# Designing a minibinder against pentatricopeptide repeat-containing protein At3g16010-like

The target is pentatricopeptide repeat-containing protein At3g16010-like from lamiids, possibly a single domain of it.

Target sequence: MILMLGKSSNIEMAEQLFGEIEKEVLWPDTRTYTAVIGAYFRVKMIEKAMESYESMKGSGCVPDKLTFRILIKNLQKAGEKELIATVKKDCLSYIEYPEKFLEEVEKTYPKRRLLNVV

Starting minibinder, 74 residues: SPRKKALRKRIKKLKKKKKKTKKLLARVLKQQGKILKKQLGPKEFKRAYKRLKRMAARILRKMDQNIARVKARL

Predicted structure:
């Protein structure tokens, strides 16, 4: 059994090495970061959501309209005026036609269907 | 535009990373191939090495998909 594990271990170690290379070279993308940010807001962990947003930028992932919509909407709900101002400033660098986008995001939406909304 | 400049910079960074990764995968394949060839019979070696090549190709394909997604935002 040890000799057979030795051969199997060499193949498994080679495959594990390729798996580790994959993890190192395939960083989370914009969609993954945006999902994580949204998840932290759903559990009301604003600081963790903002840390994820900064990690996104630090990794070189370019935030998109969905990223900023999630950030702005949730920071507005939390009354985080200073963070909102910072995020809006970032929109100027990352969003085409940022004034139009910000105007659209801040429109009043119909009330969500209550009682069954998570 | 600042947005398009950021996207082009990201594409350039991803392409450079893919080039480095392709060289790394080739080197690791060669090294692991030598090890496995000494320890396995010819048929077992061919199967194991083919699997490793498929894993390397998958990594490069995923990197290409990332590049394409960023290009689509231009």

All structures and binding effects described here are computed predictions rather than measurements.

## Around target residues E22 to W27

Trial 1 combines K17→E in the binder's first helix with K62→L in its second, and ranks about level with the starting design. K17 lies against target V25 and W27 and hydrogen-bonds to the V25 backbone, whereas glutamate finds no lasting partner. Leucine at 62 still touches target E22 and L26 but cannot make the lysine's salt bridge to E22. The binder also settles differently, drawing R3 away from target Y94, I95 and E96 and picking up contacts with target K7, M45 and K48. These gains may offset the losses. The starting design remains the incumbent, the one on which the next change is made.

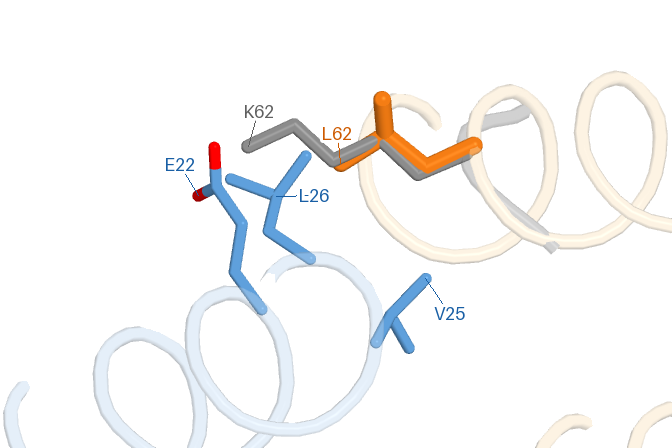
K62→L near target E22, V25 and L26, with the old binder overlaid on the new pose; in the close-ups the old side chain is gray, the new one orange and target residues blue. The close-ups each come from a single predicted structure, whose polar contacts are dashed; the text goes by what most predictions agree on, which may be fewer bonds.

Trial 2 makes N66→Q in the second helix and ranks far better. The asparagine only grazes target L26, but glutamine, one methylene longer, hydrogen-bonds to the backbone of target W27. Loops often leave backbone groups free to accept a partner, and the extra length probably brings the amide within reach of one. Elsewhere, binder K13 gains a hydrogen bond to the backbone of target S59, while R58 loses its salt bridge to target E22 and R3 its packing against target E96. This design becomes the incumbent.

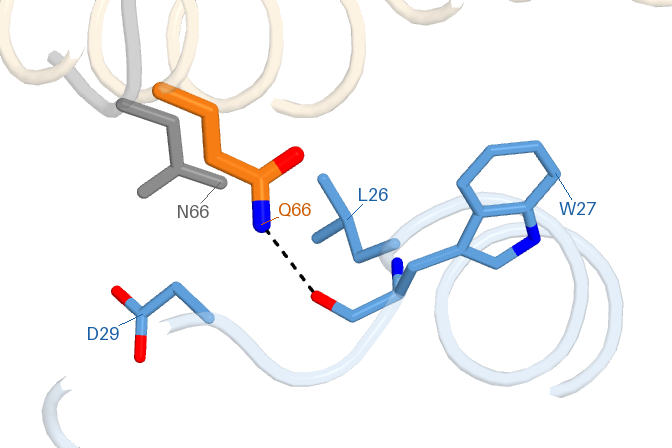
N66→Q with target L26, W27 and D29.

Trial 3 pairs T21→W in the first helix with I59→N in the second, and is far inferior by the score. In the incumbent, T21 rests on target V25, and I59 on target F18 and E22. The variant cannot be placed reliably on the target, so there are no new contacts to inspect. Tryptophan may be too bulky for its spot, or asparagine too polar for a site beside a phenyl ring, but the pair cannot tell us which. Neither is kept.

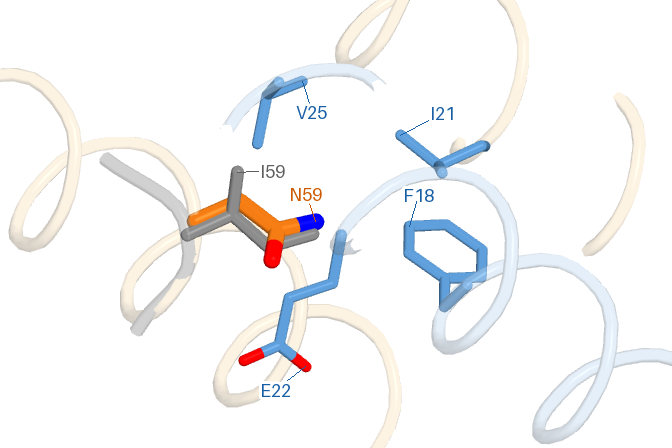
I59→N with target F18, I21, E22 and V25.

## The target loop at V62 and P63

Trial 4, R73→Q near the end of the second helix, is predicted to impair binding. The arginine lies along target V62 and hydrogen-bonds to target T30 and the backbone of V62 and P63. Glutamine holds none of these, presumably because it is shorter and has fewer donors than a guanidinium group. Binder R69 also loses its salt bridge to target D29. New hydrogen bonds from binder residues 17, 39 and 66 do not appear to compensate, and R73 stays.

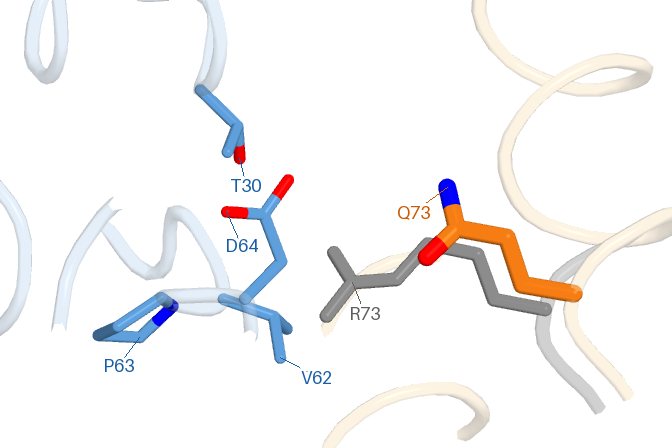
R73→Q with target T30, V62, P63 and D64.

## Target Y94, F18 and the N-terminal region

Trial 5 introduces P2→Y and V28→A, both in the first helix, and ranks better. Proline touches only target S93, while tyrosine extends to Y94 as well, offering a broad ring to an aromatic neighbor. Alanine at 28 gives up the valine's contacts with target L17 and I21 but keeps F18. The salt bridge from binder R58 to target E22 also returns. The tyrosine's added contact is a plausible source of the gain, but the smaller side chain at 28 could also let the helix sit more comfortably, so the credit cannot be divided. Both changes pass into the new incumbent.

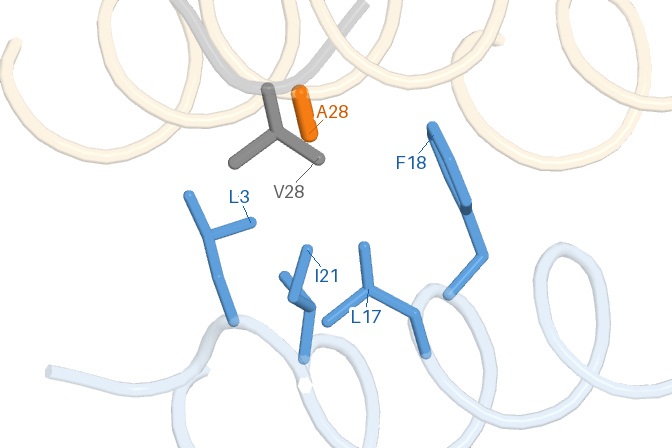
V28→A with target L3, L17, F18 and I21.

In trial 6, E44→L in the second helix leaves the ranking essentially unchanged. Neither side chain engages the target consistently, so the added hydrophobic surface seems to have nothing to bury against. A distant backbone hydrogen bond between binder R3 and target S93 drops out at no evident cost. The incumbent keeps E44.

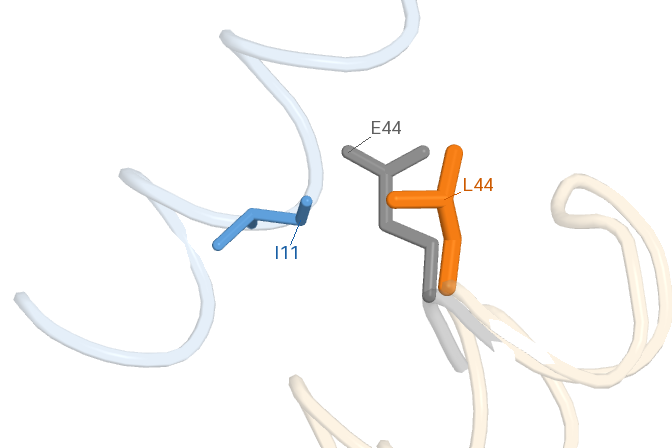
E44→L with target I11.

Trial 7 tests Q39→Y at the end of the first helix and scores on a par with the incumbent. The glutamine only brushes target N10, and tyrosine makes fuller contact with it. Laying a ring against one small polar residue probably buries too little to matter, and the change is not adopted.

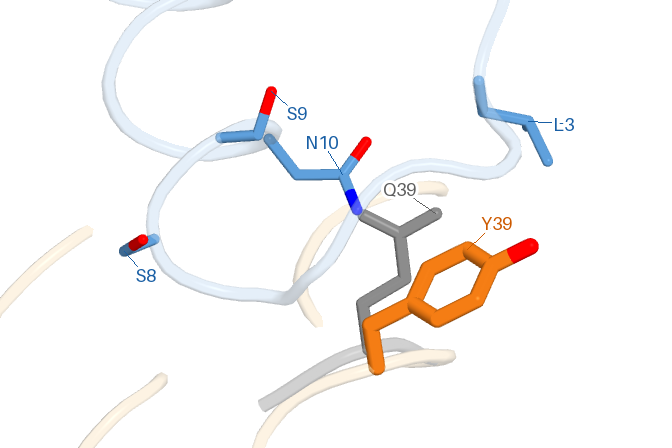
Q39→Y with target L3, S8, S9 and N10.

Trial 8, Y2→L, is predicted to destabilize the complex. Where tyrosine covers target S93 and Y94, leucine just skims S93. Because this change is made alone, it shows that position 2 matters to the prediction, and it suggests that the ring's reach counts for more than hydrophobicity alone. It leaves open what A28 contributes. Y2 is retained.

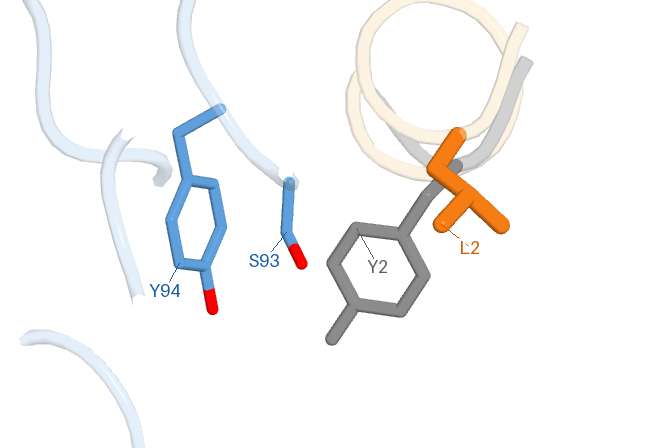
Y2→L with target S93 and Y94.

## The second helix and its partners from E22 to P63

Trial 9 makes R73→Q again, now alongside Y2 and A28, and ranks far worse. This time glutamine keeps a hydrogen bond to the backbone of target V62, but the bonds to T30 and P63 and the packing against V62 are gone. The first helix loosens too, as binder R3, R10 and K13 lose contacts with target S93, G60 and S59 respectively. With a loss in both backgrounds, the likely reading is that arginine ties together several parts of the target in a way one amide cannot. The incumbent stands.

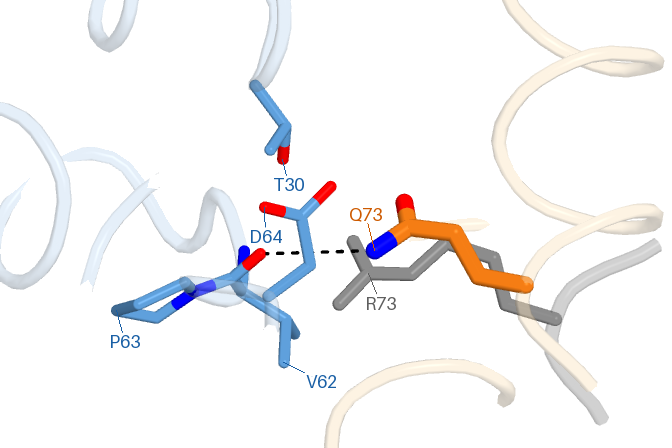
R73→Q in the Y2 and A28 background, with target T30, V62, P63 and D64.

With I59→L, trial 10 is neither superior nor inferior by the score. Isoleucine here contacts target E22, and leucine spreads to V25 and L26 as well, while the neighboring R58 loses its salt bridge to E22. The two effects may cancel. The site evidently accepts either aliphatic shape, and I59 carries on.

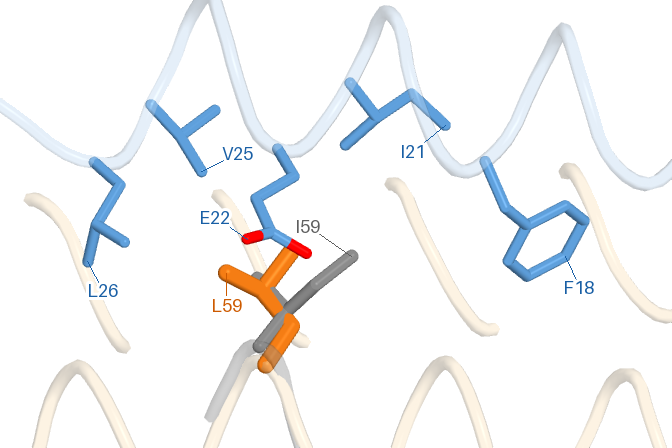
I59→L with target F18, I21, E22, V25 and L26.

Trial 11, R69→L, is predicted to impair binding severely. The arginine forms a salt bridge with target D29 and lies against target R31, despite their like charges. Leucine engages neither. At the other end of the chain, binder Y2 loses target S93, and R3 loses both S93 and Y94. Any relief from repulsion by R31 seems far outweighed by the loss of the D29 pairing, which may help hold this whole end of the binder in place. R69 stays.

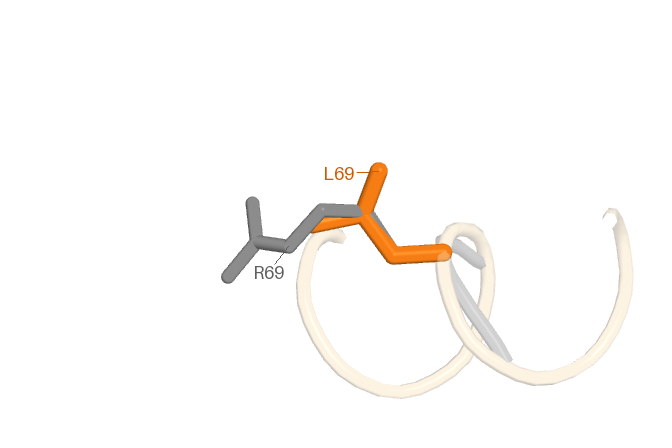
R69→L with the old binder overlaid on the new pose; no target residue is near enough to be drawn.

Trial 12 brings together I35→M in the first helix and K62→R in the second, with no appreciable change in rank. Position 35 stays clear of the target with either side chain. Arginine at 62 does just what lysine does, forming a salt bridge with target E22 and resting against L26. An even result fits such conservative substitutions, and neither is carried forward.

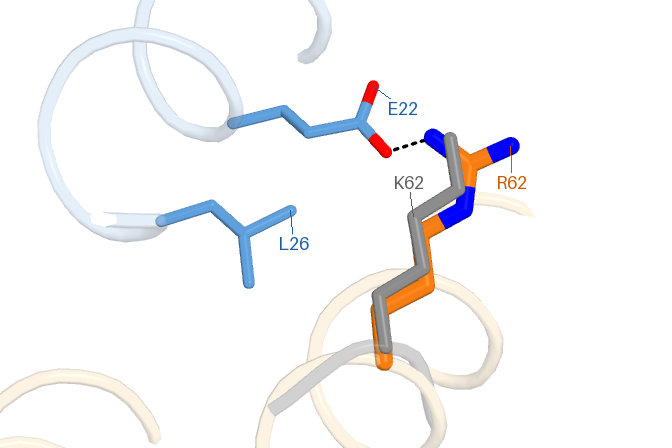
K62→R with target E22 and L26.

## The face around target F18

In trial 13, A56→S in the second helix has no clear effect on predicted binding. Serine touches target F18 just as alanine does. It is nearly the same size, and its hydroxyl gains no hydrogen bond to the target, so the site appears to tolerate a little polarity without rewarding it. A56 remains.

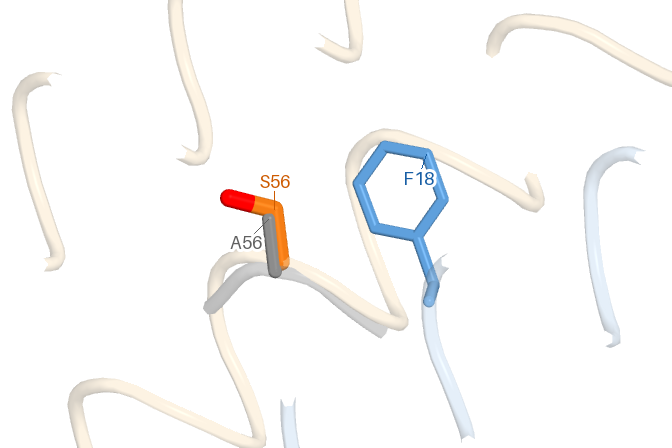
A56→S with target F18.

Trial 14, I59→R, ranks far worse. The isoleucine rests against target E22, but with arginine no trustworthy arrangement of the complex emerges. Although that glutamate might look like an inviting partner, position 59 is also close to target F18, I21, V25 and L26, and a long charged side chain probably fits badly among them. This agrees with the tolerance for leucine in trial 10. It also makes asparagine a suspect in trial 3, without clearing the tryptophan. The incumbent keeps I59.

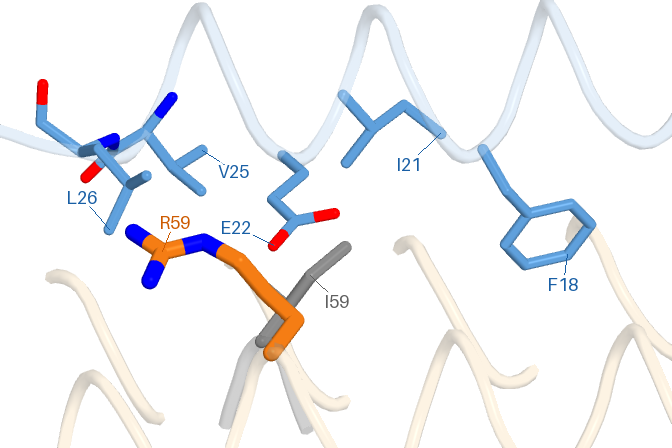
I59→R with target F18, I21, E22, V25 and L26.

## The middle of the first helix

Trial 15 makes Q31→D and ranks much the same as the incumbent. Neither residue has a persistent contact with the target, which is probably why a shorter side chain and a new negative charge pass unnoticed. Q31 is kept.

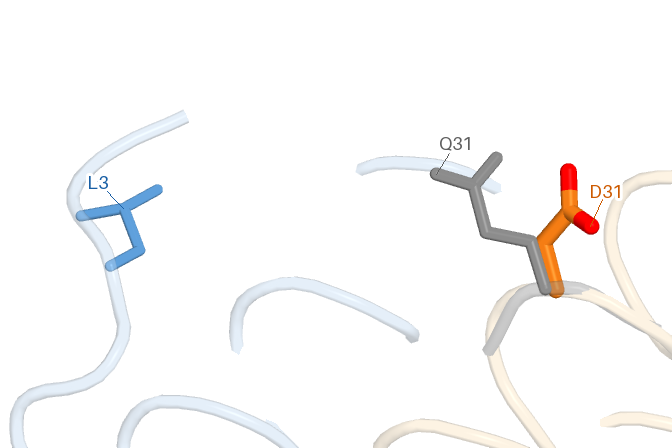
Q31→D with target L3.

Trial 16, K17→N, is predicted to stabilize the complex. In the incumbent, the lysine lies against target V25 and W27 but no longer makes the backbone hydrogen bond it had in the starting design. Asparagine keeps the W27 contact and restores that bond to V25. A short neutral amide may hold this geometry more readily than a flexible lysine. The glutamate of trial 1 made no lasting contact here, so simply removing the positive charge seems unlikely to be the explanation, although that trial carried a second change. N17 is adopted.

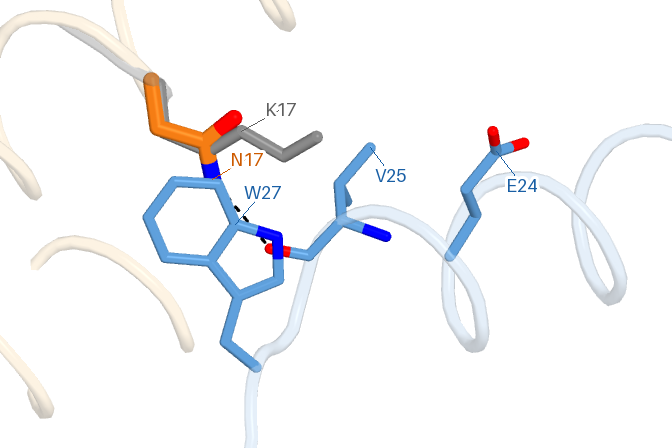
K17→N with target E24, V25 and W27.

## The resulting complex

The best design overall comes from trial 16 and carries P2→Y, K17→N, V28→A and N66→Q. It ranks far better than the starting design, and its interface is predicted with confidence.

Final sequence: SYRKKALRKRIKKLKKNKKKTKKLLARALKQQGKILKKQLGPKEFKRAYKRLKRMAARILRKMDQQIARVKARL

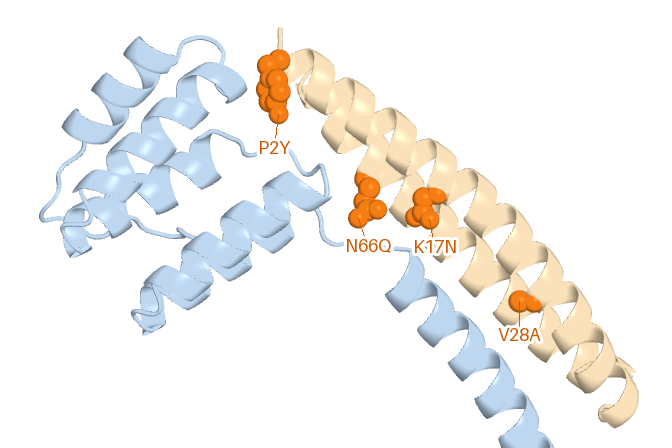
The whole final complex, with the target pale blue, the binder pale orange and the side chains that differ from the start as orange spheres.

## What this target wants from a binder

The predictions favor a nonpolar face against the target helix that runs from I11 to V25. Binder L25, A28, L29, L52, M55 and A56 surround target F18, with L24, L36 and L40 extending the patch, though most of these were never varied. Position 59 suits isoleucine or leucine, while 56 accepts alanine or serine. Binder R51, R58 and K62 meet target E15 and E22 along the edge, and arginine appears to serve equally well at 62.

The clearest predicted preferences lie toward the target's loops. They are for amides that reach its backbone, glutamine at 66 for W27 and asparagine at 17 for V25, and for arginines at 69, opposite D29, and at 73, spanning T30, V62 and P63. At position 2, tyrosine against target S93 and Y94 is favored over leucine.

The models argue against trading R69 or R73 for the shorter neutral residues tried, against arginine at 59, and against combining tryptophan at 21 with asparagine at 59. The substitutions tried at 31, 35, 39 and 44, at or beyond the rim of the interface, bring no predicted benefit.